# Fitting a nanobody to a bacterial SbsA Ig-like protein

The target is a bacterial SbsA Ig-like domain-containing protein: MRRVTVMLATLACGLIGAAARADEITLDAVPPVVVKTVPEAGAGDVEASLTEIKVTFSKDMEDASWSWVTLSKESYPKVDGKPKYLADKRTCALPVKLEAGKTYAVWVNSEKFGNFKDADGRSAVPYLLVFKTKK

The starting binder is a nanobody: QVQLQESGGGLVQAGGSLRLSCAASGYTLEDFEMGWYRQAPGKEREFVAAIANEFNTNYADSVKGRFTISRDNAKNTVYLQMNSLKPEDTAVYYCAAKRFLSGGSYYWGQGTQVTVSS

Structure prediction before any mutation:
Amino acid sequence: MRRVTVMLATLACGLIGAAARADEITLDAVPPVVVKTVPEAGAGDVEASLTEIKVTFSKDMEDASWSWVTLSKESYPKVDGKPKYLADKRTCALPVKLEAGKTYAVWVNSEKFGNFKDADGRSAVPYLLVFKTKK
Amino acid sequence: QVQLQESGGGLVQAGGSLRLSCAASGYTLEDFEMGWYRQAPGKEREFVAAIANEFNTNYADSVKGRFTISRDNAKNTVYLQMNSLKPEDTAVYYCAAKRFLSGGSYYWGQGTQVTVSS
Repeated sequence: MRRVTVMLATLACGLIGAAARADEITLDAVPPVVVKTVPEAGAGDVEASLTEIKVTFSKDMEDASWSWVTLSKESYPKVDGKPKYLADKRTCALPVKLEAGKTYAVWVNSEKFGNFKDADGRSAVPYLLVFKTKK
Repeated sequence: QVQLQESGGGLVQAGGSLRLSCAASGYTLEDFEMGWYRQAPGKEREFVAAIANEFNTNYADSVKGRFTISRDNAKNTVYLQMNSLKPEDTAVYYCAAKRFLSGGSYYWGQGTQVTVSS
């Protein structure tokens, strides 16, 4: 259930004036979903010189909380540093070292590991990022 | 074949600590999601903690903040550090392993008894 605090003072022009319908579906009322990745999911020509994999969510996320989960050892990229959220609070970057001519796969959350979550603790809907680097 | 050997169980007073170990042989831990489960008498086996890699851990709500799962790939061993133990933590603790990208069954250890006295 979405909570929007409505300030009720009739004289308070400075109060938050956003009215909330009790049953309205908003971006804040649902779990986060992946809206963009770098590289694009399914890309077949990614440069092996790419140093970060990025995921962007539909809403602001809890900082320092992520689940970049292994699909298989062979397809998981070599991690080259700690993940971090960008200033937009919606894009998390995973530093990587990629090899040419390889297929990579990374879960952004999974059923058991759901630490990509919003400020209310709602886990993002799991998403599988798959891409291939140039030969 | 994966073989899992638990150790470190025992009797401890409430508020105390124990460290469980799970030594794996046959395959390297890097290929597996590892976990700890527990079973008290007359109850179903329940999830305690899991680790997929150094960034990906998960804990049952009842142990979050008190228990820490970790792995040492060089020693092929997974650990469960149990702090602030309560009588409700009394159970047989099982190490479990599942290959990544697998719809198959877990491999289980034999279990180690943890008993927390009040």

The site is mostly loops. It includes the target's Trp66 to Ser72, a short helical stretch at Lys73 and Glu74, a region from Tyr76 to Pro83, and a loop bearing Lys112 and Phe113. Numbering is sequential along each chain, with no antibody scheme applied.

Nothing here is measured: the structures are predicted, and every effect on binding reflects a model's judgment of the interface. Each design makes one change to the reference, the best design so far, which to begin with is the starting nanobody.

## CDR2 and the target's Phe113

Q: What does Asn56→Gly do in the binder's CDR2?

A: The starting nanobody has no reliable docked position, so Asn56 has no contacts to report. Predicted affinity increases greatly, and this design becomes the reference. Gly56 only brushes the target's Trp68 and Phe113. Losing the side chain probably lets the loop lie close to the target, or bend in a way that suits glycine.

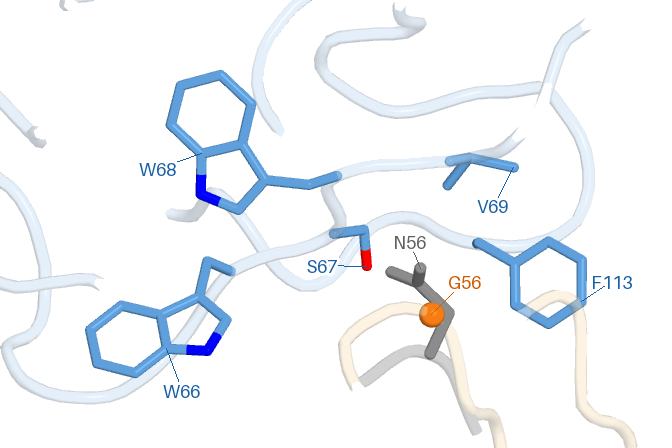
Asn56→Gly near the target's Trp68 and Phe113, with the old side chain in gray, the new residue in orange and target residues in blue. Throughout, dashed lines are the polar contacts of just the one model drawn; some don't hold up in repeat predictions, and the text doesn't count them.

Q: How does Ala52→Val fare?

A: The binder's Ala52 rests against the target's Phe113. The change is computed to be favorable and is carried forward. Val52 reaches the target's Val69 as well as Phe113, and the neighboring binder residue Asn53 now lies against the target's Tyr76. Valine's extra methyl groups likely fill a small hydrophobic gap.

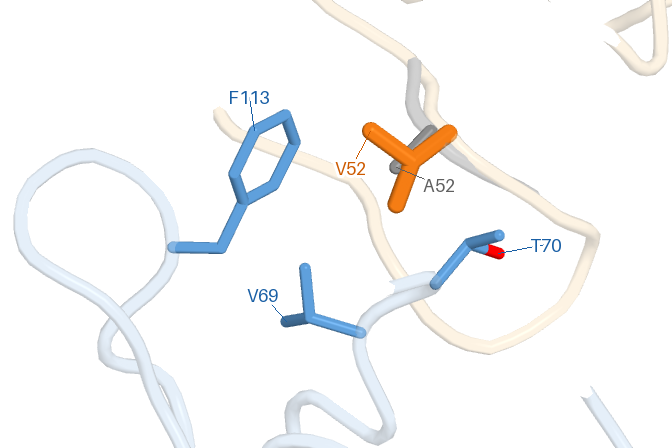
Ala52→Val with the target's Val69, Thr70 and Phe113.

## CDR1 and the target's Lys73

Q: What happens with Glu30→Gln?

A: The binder's Glu30 lies against the target's Lys73 and forms a salt bridge with it. Predicted affinity decreases sharply. Gln30 still touches the lysine, but the salt bridge is gone. Since the two side chains are nearly the same shape, the negative charge appears to be what matters.

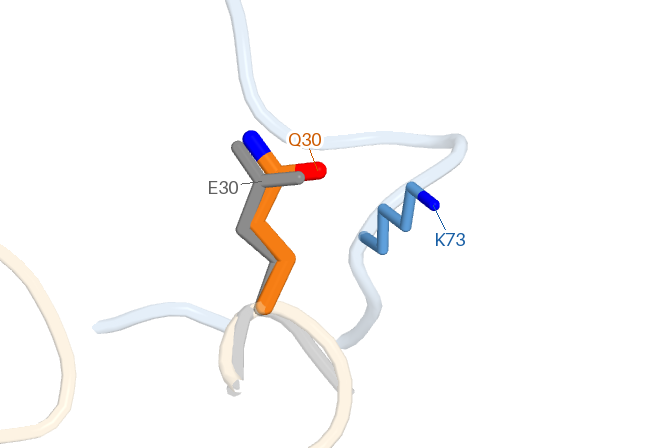
Glu30→Gln beside the target's Lys73.

## Around the target's Val69 and Thr70

Q: What about Val52→Tyr?

A: In the reference, the binder's Val52 sits against the target's Val69 and Phe113. This change is computed to be strongly unfavorable. The model can no longer place the nanobody with confidence, suggesting that a space that takes alanine or valine cannot hold an aromatic ring.

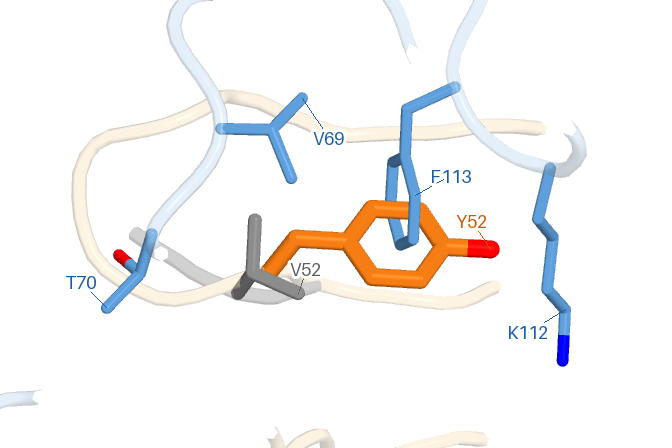
Val52→Tyr laid onto the reference pose, with the target's Val69, Thr70, Lys112 and Phe113.

Q: In CDR3, how does Phe100→His compare?

A: The binder's Phe100 leans on the target's Thr70. With histidine, predicted affinity decreases. His100 keeps that contact, so the contacts alone do not explain the result. A smaller, more polar ring may simply pack less well.

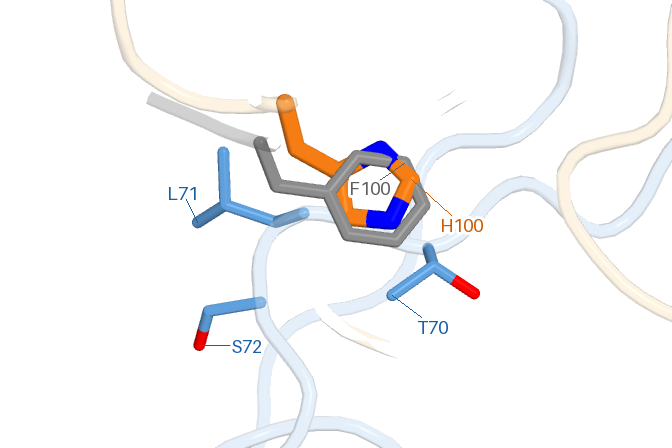
Phe100→His with the target's Thr70, Leu71 and Ser72.

## CDR2 between the target's loops

Q: What is the effect of Gly56→Tyr?

A: The binder's Gly56 just grazes the target's Trp68 and Phe113. A large decrease in predicted affinity follows, and no dependable pose emerges. As with the original asparagine, there seems to be too little room for the side chain.

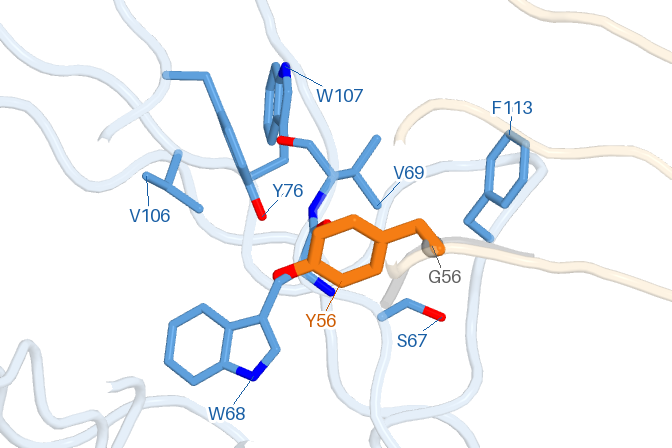
Gly56→Tyr laid onto the reference pose, with target residues including Trp68, Val69 and Phe113.

Q: Where does Asn58→Arg lead?

A: The binder's Asn58 hydrogen bonds to the backbone of the target's Lys112 and touches Phe113. The change is computed to be unfavorable. Arg58 keeps both interactions and also presses against Lys112, bringing positive charges close together. Meanwhile, that lysine loses its salt bridge with the binder's Glu33, its hydrogen bond with Tyr37 and its packing with Phe47. The long, charged arginine probably pushes it away from these partners.

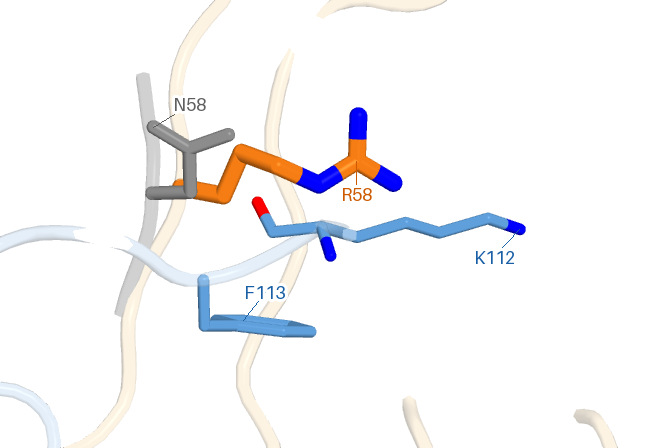
Asn58→Arg with the target's Lys112 and Phe113.

Q: How does the interface respond to Ala50→Gln?

A: The binder's Ala50 is tucked against the target's Phe113. Predicted affinity decreases. The nanobody docks differently, with Gln50 making only faint contact with the target's Lys82. A longer, polar side chain probably does not fit where alanine's methyl group met the ring.

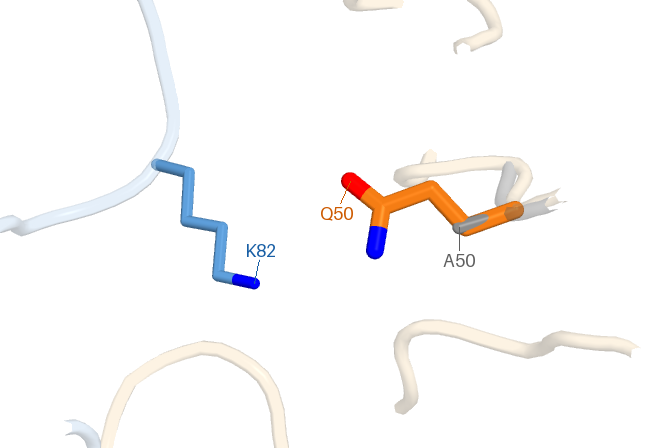
Ala50→Gln and the target's Lys82, with the old binder laid onto the new pose.

Q: What comes of Gly56→Val?

A: Here again, the binder's glycine has only light contact with the target's Trp68 and Phe113. Valine is computed to be highly unfavorable and leaves the docking uncertain. Asparagine, tyrosine and valine differ widely in chemistry yet share this result, which points to a need for glycine's tiny size or backbone freedom.

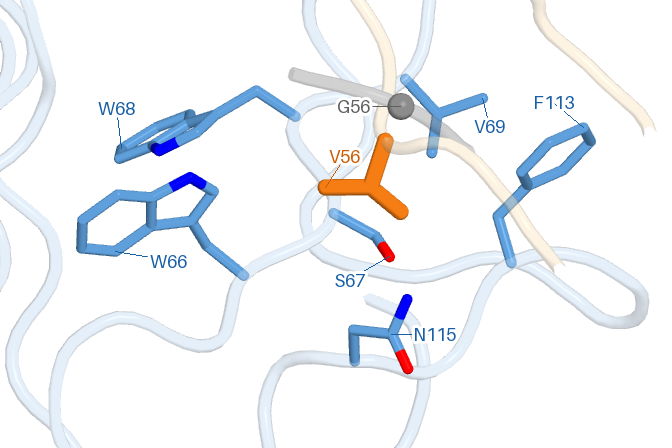
Gly56→Val laid onto the reference pose, with target residues including Trp68, Val69 and Phe113.

Q: And Val52→Ile?

A: The binder's Val52 contacts the target's Val69 and Phe113, and isoleucine is just one carbon larger. Predicted affinity decreases steeply, and the model finds no convincing placement. Taken with alanine and tyrosine, this suggests a tight space that valine already fills.

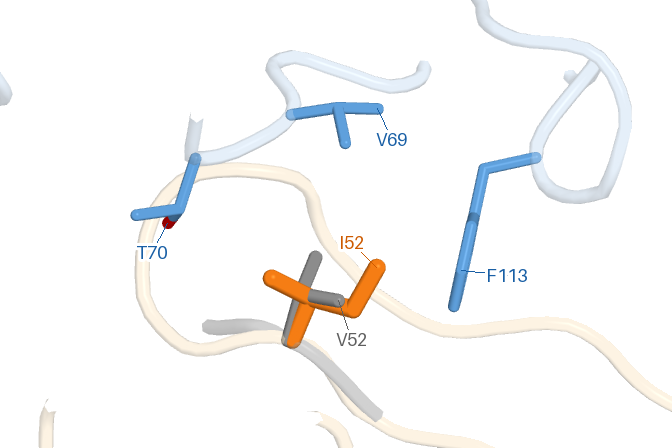
Val52→Ile laid onto the reference pose, with the target's Val69, Thr70 and Phe113.

## The target's Lys112 and Phe113

Q: What does Asn58→Trp bring?

A: In the reference, the binder's Asn58 bonds to the backbone of the target's Lys112 and rests on Phe113. The swap is computed to be very unfavorable. The nanobody adopts another pose, in which Trp58 lies against the target's Lys82. Both arginine and tryptophan are much larger than asparagine, so this position likely suits a compact hydrogen-bonding residue.

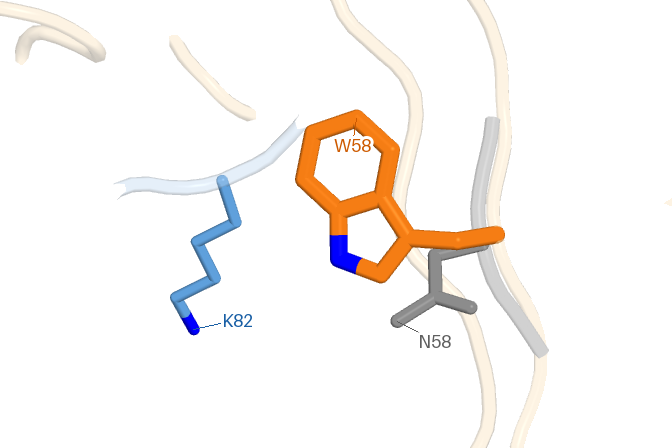
Asn58→Trp and the target's Lys82, with the old binder laid onto the new pose.

Q: How does Glu33→Tyr play out in CDR1?

A: The binder's Glu33 forms a salt bridge with the target's Lys112 and touches Phe113. Predicted affinity decreases by a wide margin. Tyr33 retains the Phe113 contact but cannot form the salt bridge. The binder's Phe47 also parts from Lys112, while Val52 picks up the target's Thr70. That added packing apparently cannot make up for losing the charge pair.

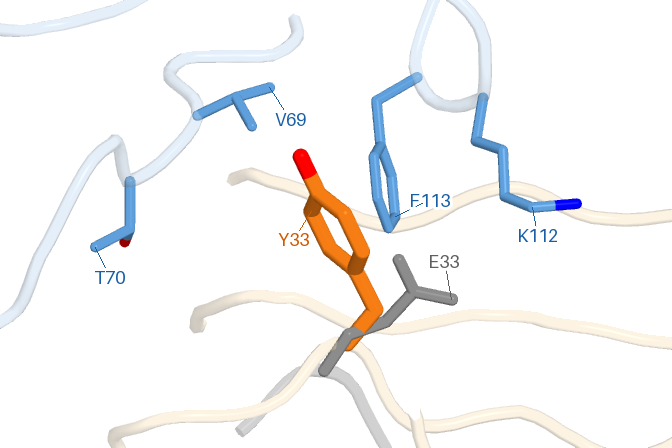
Glu33→Tyr with the target's Val69, Thr70, Lys112 and Phe113.

Q: What follows from Ile51→His?

A: The binder's Ile51 has only a glancing contact with the target's Phe113. The change is computed to be strongly unfavorable. The pose shifts, and His51 has no consistent target partner. In nanobodies this residue usually points into the core, so a polar ring may unsettle the base of CDR2.

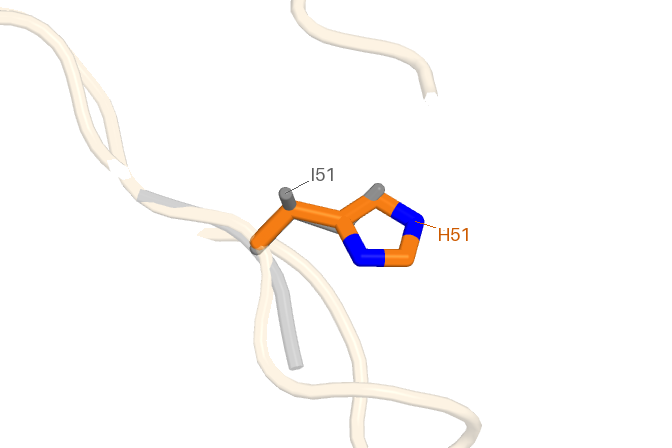
Ile51→His, with the old binder laid onto the new pose and no target residue near enough to draw.

## The binder's aromatic contacts

Q: What does Phe100→Tyr do?

A: The binder's Phe100 lies on the target's Thr70, and tyrosine adds a hydroxyl to the ring. There is a large decrease in predicted affinity. Tyr100 touches the target's Thr70, Leu71 and Trp107, but CDR2 loses packing, both between Asn53 and the target's Tyr76 and between Phe55 and the target's Lys82. Accommodating the hydroxyl may nudge the nanobody out of position. Along with histidine, this suggests a preference for a nonpolar ring.

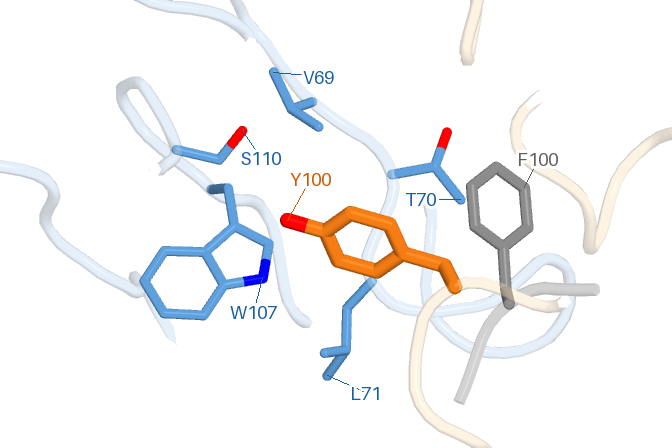
Phe100→Tyr with target residues including Thr70, Leu71 and Trp107.

Q: How does Phe55→Tyr fare in CDR2?

A: The binder's Phe55 nestles among the target's Trp66, Trp68, Val79, Lys82, Pro83 and Leu94, and its backbone hydrogen bonds to that of Trp68. Predicted affinity increases, making this design the reference. Tyr55 keeps the backbone bond and all the packing except with Leu94. No new contact explains the gain, though the hydroxyl may sit comfortably at the pocket's polar edge.

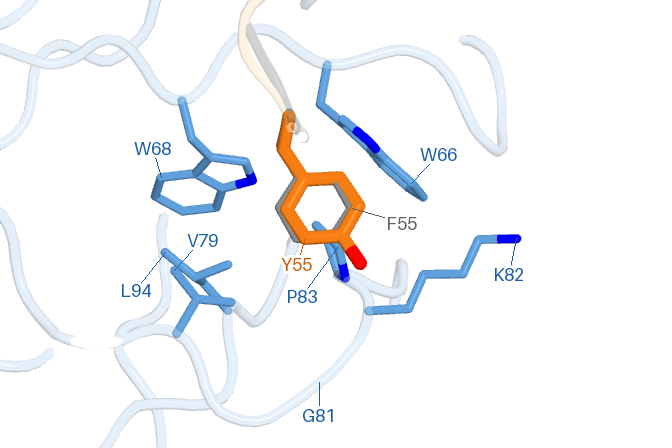
Phe55→Tyr among target residues including Trp66, Trp68, Val79, Lys82, Pro83 and Leu94.

## What this target wants

The best design carries Asn56→Gly, Ala52→Val and Phe55→Tyr: QVQLQESGGGLVQAGGSLRLSCAASGYTLEDFEMGWYRQAPGKEREFVAAIVNEYGTNYADSVKGRFTISRDNAKNTVYLQMNSLKPEDTAVYYCAAKRFLSGGSYYWGQGTQVTVSS

Its predicted affinity is far above that of the start, although the modelled interface is only moderately confident.

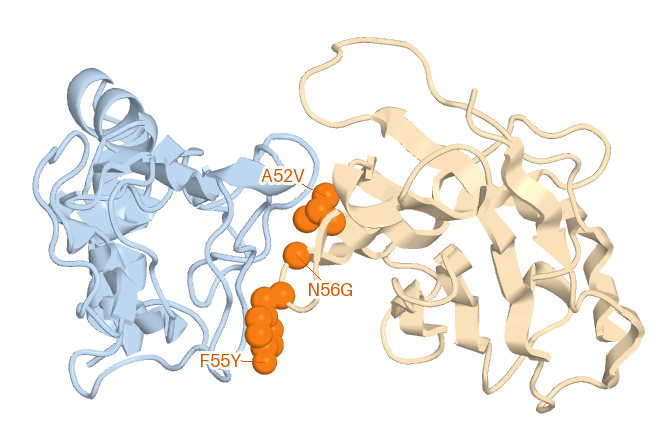
The final complex, with the target in pale blue, the binder in pale orange and the changed side chains as orange spheres.

The predictions favor a closely fitted CDR2 at the center of the interface. That means an aromatic residue at binder position 55, preferably tyrosine, in the pocket by the target's Trp66 and Trp68, and glycine at 56. Against the target's Phe113, they favor alanine at 50, valine at 52 and asparagine at 58, with isoleucine kept at 51.

They also favor acidic partners for the target's lysines: the binder's Glu30 for Lys73 and Glu33 for Lys112. In the final model, the binder's Tyr37, Phe47 and Tyr106 also hold Lys112, and its Asn53 hydrogen bonds to the target's Trp68, Thr70 and Tyr76, though these binder positions are untested. In CDR3, phenylalanine is preferred at 100, against the target's Thr70 to Ser72.

The predictions argue against a side chain at binder position 56, anything larger than valine at 52, extra bulk at 50 or 58, and more polar rings at 100. They also disfavor neutralizing either glutamate or placing a positive charge beside the target's Lys112.